Biochemist: The target is the purine-binding chemotaxis protein CheW from Mesoaciditogaceae: MTVKAPEKPFEILGLIINDREYAVDIEMVELIVETPEIAKVPNSKDFLKGVMNLRGRIVPVVDTKKLTKSSGKESNPNSNIVITRIEDNEVGFLVDSVTEVMWVKPDEFDTTLKIDGSSYVKGVIMKGNRLLSFLDLAKIVKDEIDSNI

The starting antibody Fv, numbered sequentially along each chain, is: VH: DVQLQESGPSLVKPSQTLSLTCSVTGDSITIGYWSWIRKFPGNRLEYMGYVFYSGSTYYNPSLKSRISITRDTSKNQYYLDLNSVTTEDTATYYCANSSFEYWGQGTLVTVSA VL: DIVLTQSPATLSVTPGNSVSLSCRASQSIDWMLHWYQQKSHESPRLLIKFISDRLSGIPSRFSGSGSGTDFTLSINSVETEDFGMYFCQQSENKNPTFGGGTKLEIK

Structure prediction before any mutation:
């Protein structure tokens, strides 16, 4: 065995945003829902789609297309919101779809590959012939808190 | 605390369909894969398959087209249907989450005339 | 299918002694090997995931080792509560398989 990392396999949820594959740490995911009606918030940041009512709780919804700088298609009526909980904050992430759950081995994750322009991607997952950009949800939520949501 | 609980009949006649429900509390079944596993007399464990949030499934080829796994996200439940059962399907049936960290209590289903 | 072969089928041991249980895979499964304990009338209990990662609440006398195709569960100083069945399981692909089990019984 020439390489055996001390780090452990981790589990991800696969996502589609503008026909590109992304991944998030599944441990941060609380719930996935079909996109409900979202109420816009006047004078909010452009990546804040608005708020939704989740069983009586008001949850902010982040437009992931704005964060990834993807060329925008119109809203997908079959889109999903990935509800996360990070440090007692519930935040929804609007994505085009969810694909699968998979385990990622340490040698399948490369933090040295650069994804142009985004501080929210912390590496690339190489799974066979597939490349998935790994989103840093904790950083996105932290910036939302600091930006006066 | 994630908890899983199987429910359904304990006795099924040959050629009938075995139908089980797994009720999940403490976690959403929209997260990860939700599995059925069975244990035969003689301690052999067999993975049966899973269902994902989208409705996508995987089934063990050994069960051919007899198996159906479905889910109801509004009830936080998922289901097993095993068609055309024989006495060889007598086993304890478990539901489990994707990492197999959480298992139901198990339910013994006997297939007998 | 990936076949997991466990040996021995039965292992008789006096409490206080140490044992090793073997699991051999028919092809490389890299890190994707897990160990379970099942006592009579109970559900399987995950002990160790990914070869050597002991779950919270599992006594430190349990440890796992190995690589590729050959894996070992070690129980240091067996206690009376440790008797039962032990299974290995692989998750390298979408069709997880289990070994045939090792019965750990009192000598």
């Amino acid at each position: 065995m020439t390489v055996k990392a001390p780090e452990k396999p981790f589990e991800i949820l696969g996502l589609i945003i503008n026909d590109r594959e992304y991944a998030v740490d599944i441990e941060m995911v609380e719930l996935i829902v079909e996109t409900p009606e979202i109420a816009k918030v006047p004078n909010s940041k452009d990546f804040l789609k608005g708020v939704m009512n989740l069983r009586g709780r008001i949850v902010p919804v982040v437009d992931t297309k704005k964060l990834t700088k993807s060329s925008g298609k119109e809203s997908n009526p079959n889109s999903n919101i990935v509800i996360t909980r990070i440090e007692d904050n519930e935040v929804g992430f609007l994505v085009d779809s969810v694909t699968e759950v998979m385990w990622v081995k340490p040698d399948e994750f490369d933090t040295t590959l650069k994804i142009d322009g985004s501080s929210y991607v912390k590496g690339v997952i190489m799974k066979g012939n597939r490349l998935l950009s790994f989103l840093d949800l904790a950083k996105i939520v932290k910036d939302e808190i600091d930006s006066n949501i | 605390d994630v908890q899983l609980q199987e429910s359904g009949p304990s006795l099924v006649k040959p050629s009938q369909t075995l139908s089980l429900t797994c009720s999940v509390t403490g976690d959403s079944i929209t997260i990860g894969y939700w599995s059925w596993i069975r244990k035969f007399p003689g301690n052999r464990l067999e993975y049966m398959g899973y269902v994902f949030y989208s409705g996508s499934t995987y089934y063990n080829p050994s069960l051919k087209s007899r198996i159906s796994i479905t889910r109801d996200t509004s009830k936080n439940q998922y289901y097993l249907d095993l068609n055309s059962v024989t006495t060889e399907d007598t086993a304890t049936y478990y539901c489990a989450n994707s990492s197999f960290e959480y298992w139901g209590q198990g339910t013994l289903v006997t297939v007998s005339a | 299918d990936i076949v997991l072969t466990q040996s021995p089928a039965t292992l008789s041991v006096t409490p206080g002694n140490s044992v090793s249980l073997s699991c051999r895979a028919s092809q490389s499964i890299d890190w994707m090997l897990h160990w379970y304990q099942q006592k009579s009338h109970e559900s399987p209990r995950l002990l160790i995931k990914f070869i050597s990662d002991r779950l919270s609440g599992i006594p430190s006398r349990f440890s796992g080792s190995g690589s590729g195709t050959d894996f070992t569960l070690s129980i240091n100083s067996v206690e009376t509560e440790d008797f039962g069945m032990y299974f290995c399981q692989q998750s390298e692909n979408k069709n997880p398989t289990f070994g045939g089990g090792t019965k750990l019984e009192i000598k």

Structural biologist: All structures and binding changes here are computed predictions, not laboratory measurements.

Biochemist: The first candidate changes VH S to D at position 28 and I to R at 31. VH S28 grazes target E30 and L31, while VH I31 packs against target I26, V29, E30 and L31. Does this hurt predicted binding?

Structural biologist: Yes, badly, and no reliable pose emerges. Arginine may suit that mostly hydrophobic patch poorly, and aspartate may repel target E30.

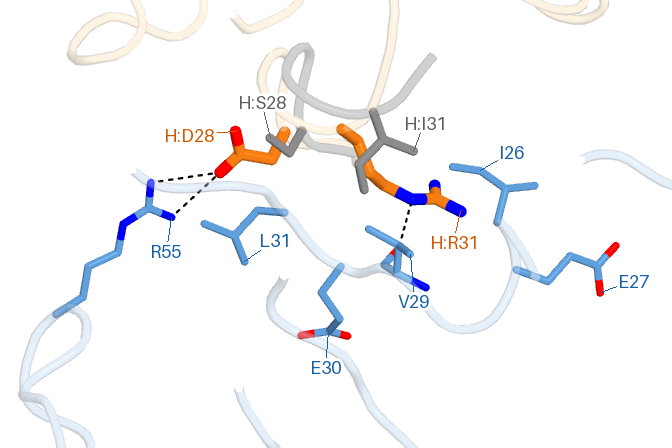
VH I31R and S28D near target I26, V29, E30 and L31, with old side chains gray, new ones orange and target residues blue. The close-ups each come from a single predicted structure, whose polar contacts are dashed; the discussion ignores those that don't recur across predictions.

Biochemist: Next, VH G to Y at position 32 and F to Q at 52. The glycine brushes target I26 and V101; the phenylalanine lies against V98, T99 and E100. Is the target predicted to be bound less tightly?

Structural biologist: Yes, less tightly, with an uncertain pose. Tyrosine may not fit where glycine does, and glutamine gives up an aromatic packing surface.

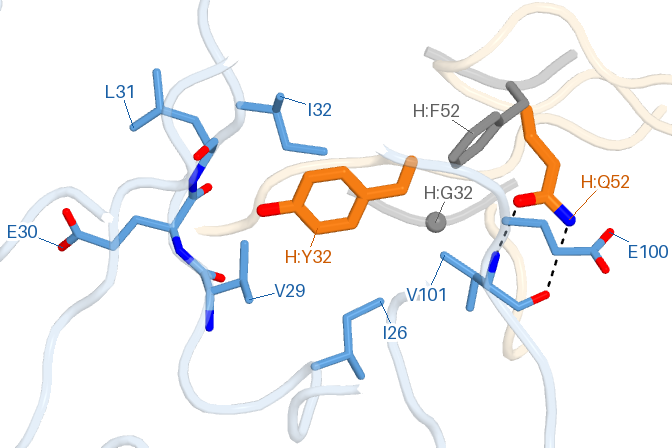
VH F52Q and G32Y near target I26, E100 and V101.

Biochemist: Take VH Y to R at position 53 and VL D to Y at 30. The tyrosine packs on target I32 and V98 and hydrogen-bonds to N80 and the E34 backbone; the aspartate forms a salt bridge with target K105. Better or worse predicted binding?

Structural biologist: Far worse, with no dependable placement. Both residues have specific polar partners, so either loss could be responsible.

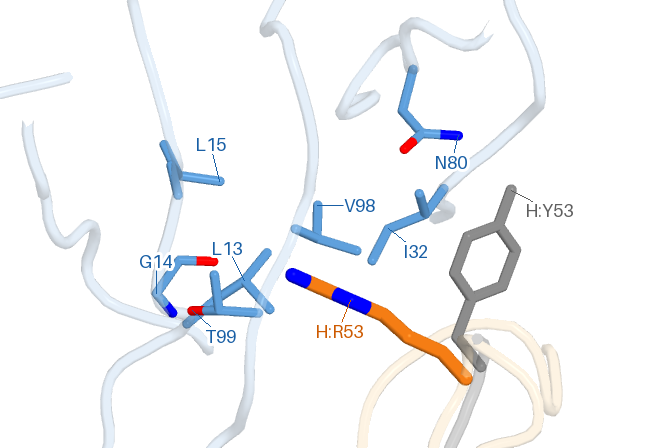
VH Y53R, laid onto the earlier design's pose, near target I32, N80 and V98.

Biochemist: What about VH S to D at position 98 and VL L to E at 55? The serine just reaches target E11, and the leucine has no steady contact. Do they hurt in the model?

Structural biologist: Yes, severely, and the pose is unresolved. Aspartate beside target E11 plausibly brings charge repulsion, though the VL mutation may contribute.

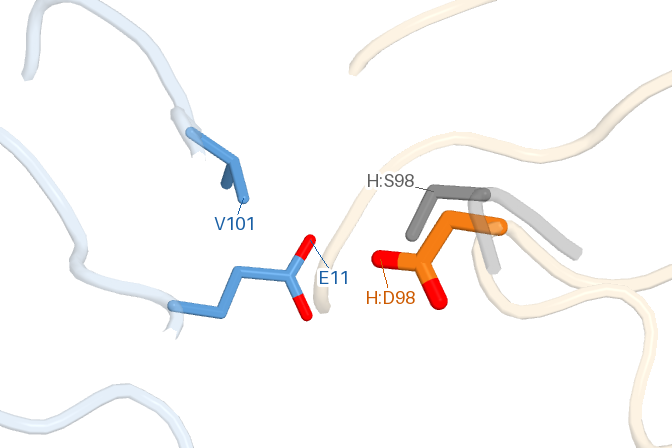
VH S98D near target E11 and V101.

Biochemist: Now VH I to Y at position 31, on the patch around target V29, and Y to V at 33. VH Y33 packs on target V101 and hydrogen-bonds to its backbone. Should we expect looser binding?

Structural biologist: Yes, much looser, without a trustworthy pose. Valine has no hydroxyl for hydrogen bonding, and tyrosine may crowd the patch.

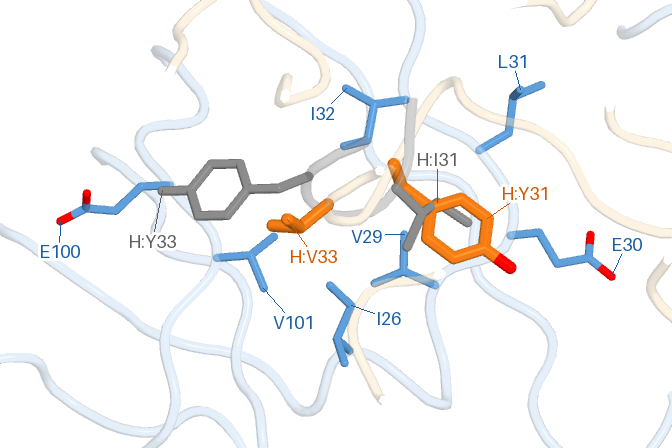
VH I31Y and Y33V near target I26, V29, L31 and V101.

Biochemist: Consider VH S to N at position 99 and VL N to P at 95. The serine skims target W103; the asparagine makes no stable contact. Would the modelled antibody bind better or worse?

Structural biologist: Better, so this becomes the working design. VH N99 hydrogen-bonds to target E11 and W103 and packs on the latter, while VH Y33 gains contact with target E100. The longer amide probably reaches partners serine cannot. VL P95 stays off the target, but could help indirectly.

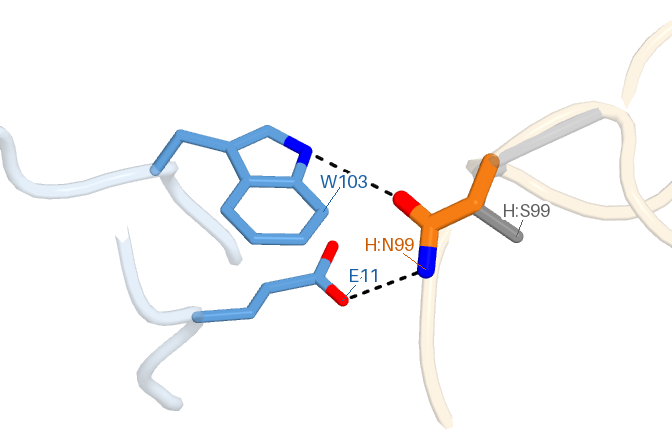
VH S99N beside target E11 and W103.

Biochemist: From there, VH S to R at position 28 and F to Y at 52. The serine still grazes target E30 and L31; the phenylalanine now contacts L13 and V98 through V101. Is binding predicted to suffer?

Structural biologist: Yes, greatly, and no convincing pose remains. That snug ring site may not accept a hydroxyl, though the arginine could equally be responsible.

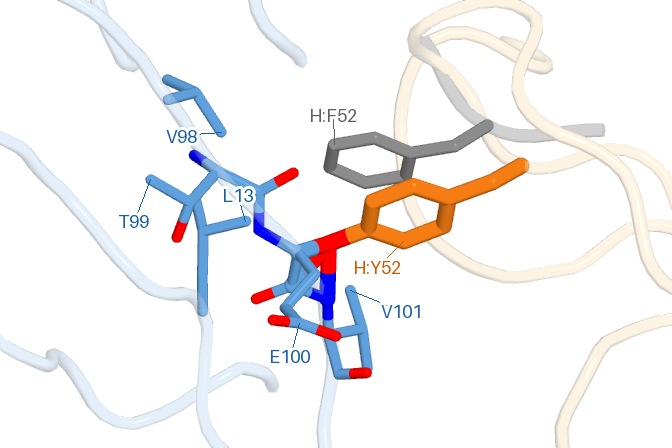
VH F52Y near target L13 and V98 through V101.

Biochemist: Suppose VH has S to E at position 28, beside target L31, and N to H at 99, replacing the amide bonded to target E11 and W103. Is a weaker grip expected?

Structural biologist: Yes, weaker. VH E28 packs on target L31 and forms a salt bridge with R55, but VH T30 loses its packing and backbone hydrogen bond with target I32. VH H99 touches both of the asparagine's partners, yet bonds only to E11. Those losses apparently outweigh the gains.

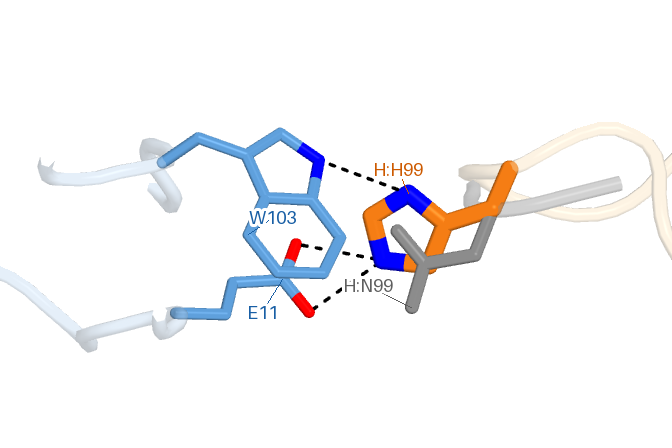
VH N99H beside target E11 and W103.

Biochemist: Next, VH I to N at position 31 and F to W at 52. The isoleucine covers target I26 and V29 through I32; the phenylalanine sits against L13 and V98 through V101. Better or worse, by prediction?

Structural biologist: Much worse, and the placement is unreliable. Asparagine puts a polar group against hydrophobic residues, and tryptophan may be too large.

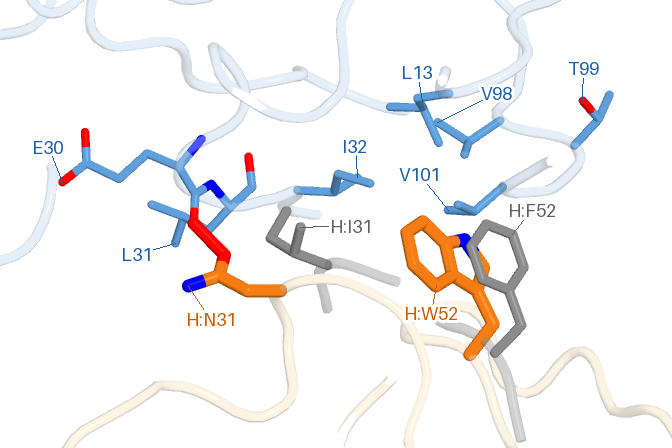
VH F52W and I31N near target L13, L31, I32, V98 and V101.

Biochemist: Now VH S to M at position 28, by target E30 and L31, with N to H again at 99, by E11 and W103. Does that harm computed binding?

Structural biologist: Yes. Methionine merely brushes target R55, and histidine again lacks the hydrogen bond to target W103. That recurring loss suggests the bond matters, although neither candidate isolates it.

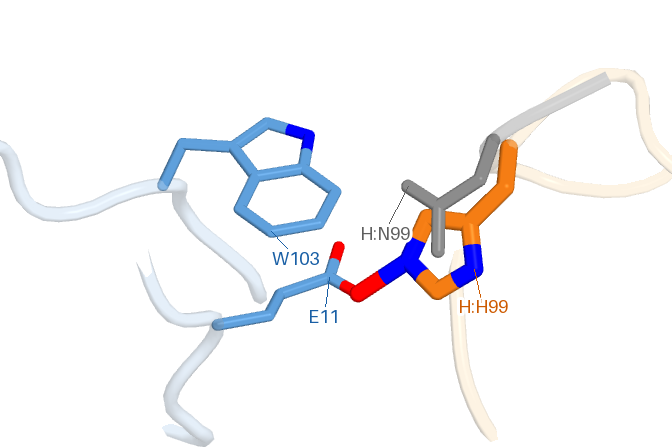
VH N99H next to target E11 and W103.

Biochemist: Take VH S to D at position 28, near target E30, and T to S at 30. The threonine packs on target I32 and bonds to its backbone. Is the target held less tightly in the model?

Structural biologist: Yes, far less, with no credible pose. Serine keeps the hydroxyl but drops a methyl that may steady the contact. The aspartate is also suspect, having appeared in an earlier poor candidate.

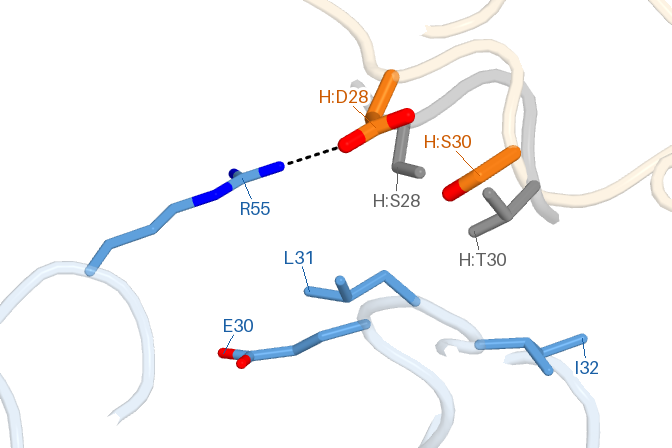
VH T30S and S28D near target E30, L31, I32 and R55.

Biochemist: What about VH S to H at position 98 and VL L to M at 55? The serine only grazes target E11, and the leucine has no lasting contact. Should binding be better or worse?

Structural biologist: Predicted better, and both join the working design. VH H98 packs against target E11 and hydrogen-bonds to it, and VH Y53 adds packing with target N80. A donor likely suits that carboxylate where aspartate does not. VL M55 makes no steady contact, so its share is unclear.

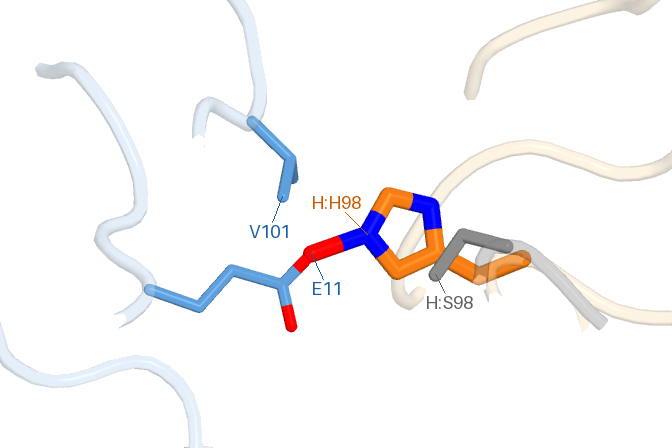
VH S98H near target E11 and V101.

Biochemist: Then come VH Y to W at position 53, H to G at 98 and N to D at 99. The tyrosine contacts target I32, N80 and V98; the other two bond to E11, the asparagine also to W103. Do these hurt predicted binding?

Structural biologist: Yes, heavily, leaving the pose in doubt. Target E11 would lose its donors and face another acid, while tryptophan may not fit the tyrosine's site.

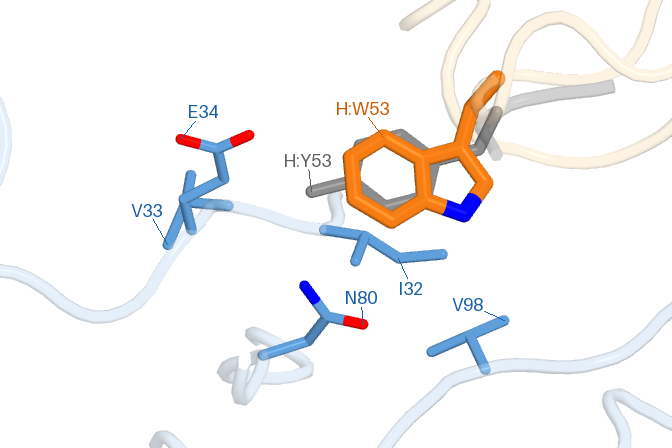
VH Y53W near target I32, E34, N80 and V98.

Biochemist: Here is VH I to V at position 31 alone. The isoleucine touches target I26 and V29 through I32. Is binding expected to loosen?

Structural biologist: No, it is predicted to tighten, and valine enters the working design. It keeps target I26, V29 and L31 while releasing E30 and I32. Lost contacts do not explain a gain, but a smaller hydrophobic group may seat more comfortably.

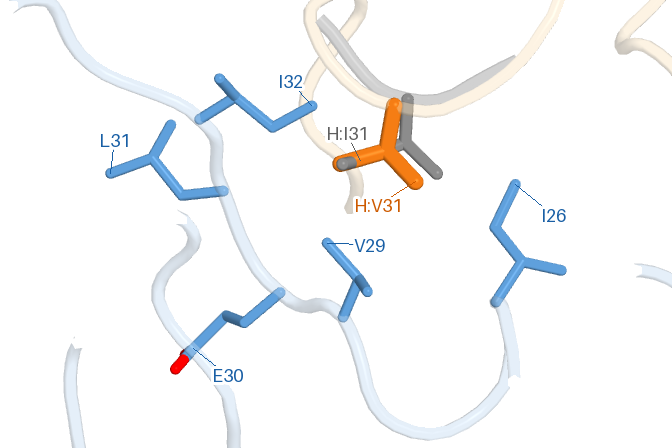
VH I31V among target I26, V29, E30, L31 and I32.

Biochemist: Now VH V to I at position 31, VH Y to F at 53 and VL E to M at 92. The valine packs on target I26, V29 and L31, the tyrosine contacts I32, V98 and N80, and the glutamate pairs with K105. Better or worse in the model?

Structural biologist: Far worse. Isoleucine regains target E30, and phenylalanine packs on I32, V33 and V98 but cannot bond to N80. The VL 92 salt bridge disappears, as does packing of VL M32 on target K105 and VH F52 on target L13. The polar losses probably add to the cost of reverting valine.

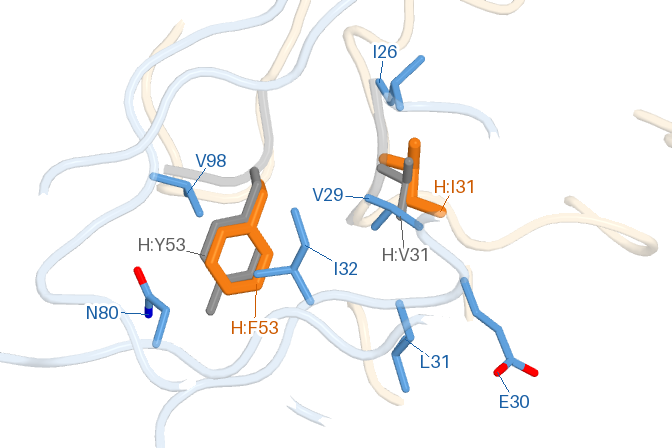
VH Y53F and V31I near target I26, L31, I32, N80 and V98.

Biochemist: Consider VH S to R at position 56, VL M to F at 32 and VL L to F at 33. Only the methionine has steady contacts, with target W103 and K105. Does predicted binding suffer?

Structural biologist: No, it improves, and the working design takes all three. VH R56 hydrogen-bonds to the target T99 backbone. VL F32 keeps both contacts and adds target P9, while VL F33 stays out of the interface. Arginine's reach and the broader ring may both help.

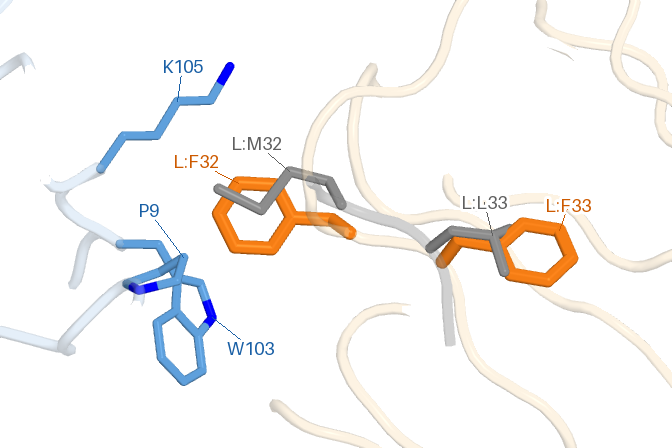
VL M32F and L33F near target P9, W103 and K105.

Biochemist: Take VH G to L at position 32 and Y to R at 53. The glycine brushes target I26 and V101; the tyrosine contacts I32, V98, N80 and the E34 backbone. Is a looser hold predicted?

Structural biologist: Yes, much looser. Leucine only grazes target I26, and arginine skims I32, N80 and V98 without the hydrogen bonds. VH T30 and F52 lose some packing, and VH Y33 its bond to target V101, suggesting the loops are displaced.

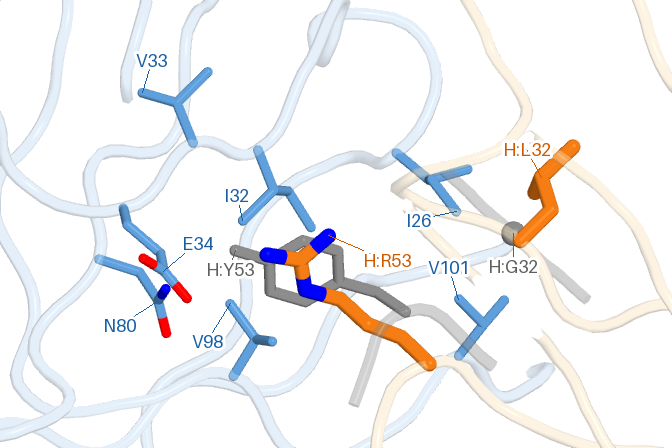
VH Y53R and G32L near target I26, I32, E34, N80 and V101.

Biochemist: Which design comes out best overall?

Structural biologist: The working design with VH I31V, S56R, S98H and S99N, and VL M32F, L33F, L55M and N95P. It is predicted to bind far better than the start, with a confidently modelled interface: VH: DVQLQESGPSLVKPSQTLSLTCSVTGDSITVGYWSWIRKFPGNRLEYMGYVFYSGRTYYNPSLKSRISITRDTSKNQYYLDLNSVTTEDTATYYCANHNFEYWGQGTLVTVSA VL: DIVLTQSPATLSVTPGNSVSLSCRASQSIDWFFHWYQQKSHESPRLLIKFISDRMSGIPSRFSGSGSGTDFTLSINSVETEDFGMYFCQQSENKPPTFGGGTKLEIK

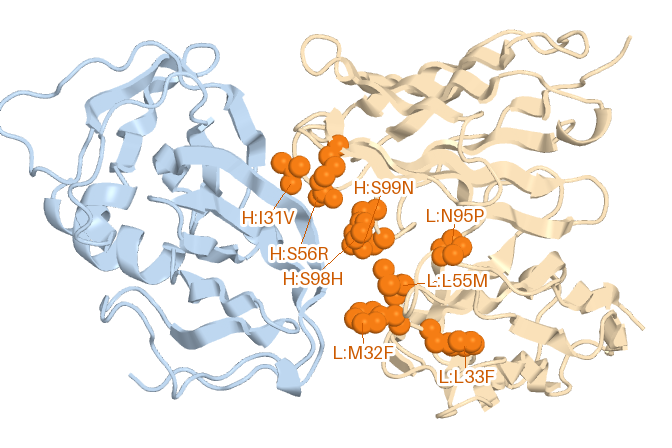
The final complex, with the target pale blue, the binder pale orange and side chains differing from the start as orange spheres.

Biochemist: So what does this target want from a binder?

Structural biologist: The predictions favor a small hydrophobic residue at VH 31, against target I26, V29 and L31, and aromatics along the target's strands: VH Y33 at V101, VH F52 over L13 and V98 through V101, and VH Y53 bonding to N80 and E34. VH T30 and R56 engage the backbone at target I32 and T99, while donors VH H98 and N99 meet target E11, the asparagine also reaching W103.

On VL, they favor aromatics at 31, 32 and 50 around target P9, W103 and K105, with acids at 30 and 92 for target K105 and at 53 for target K8.

They argue against acids facing target E11, bulky or polar residues at VH 31, enlarging VH S28 or G32, and replacing VH F52 or Y53, even with other aromatics. Most of those warnings come from combined mutations, so individual blame remains an inference.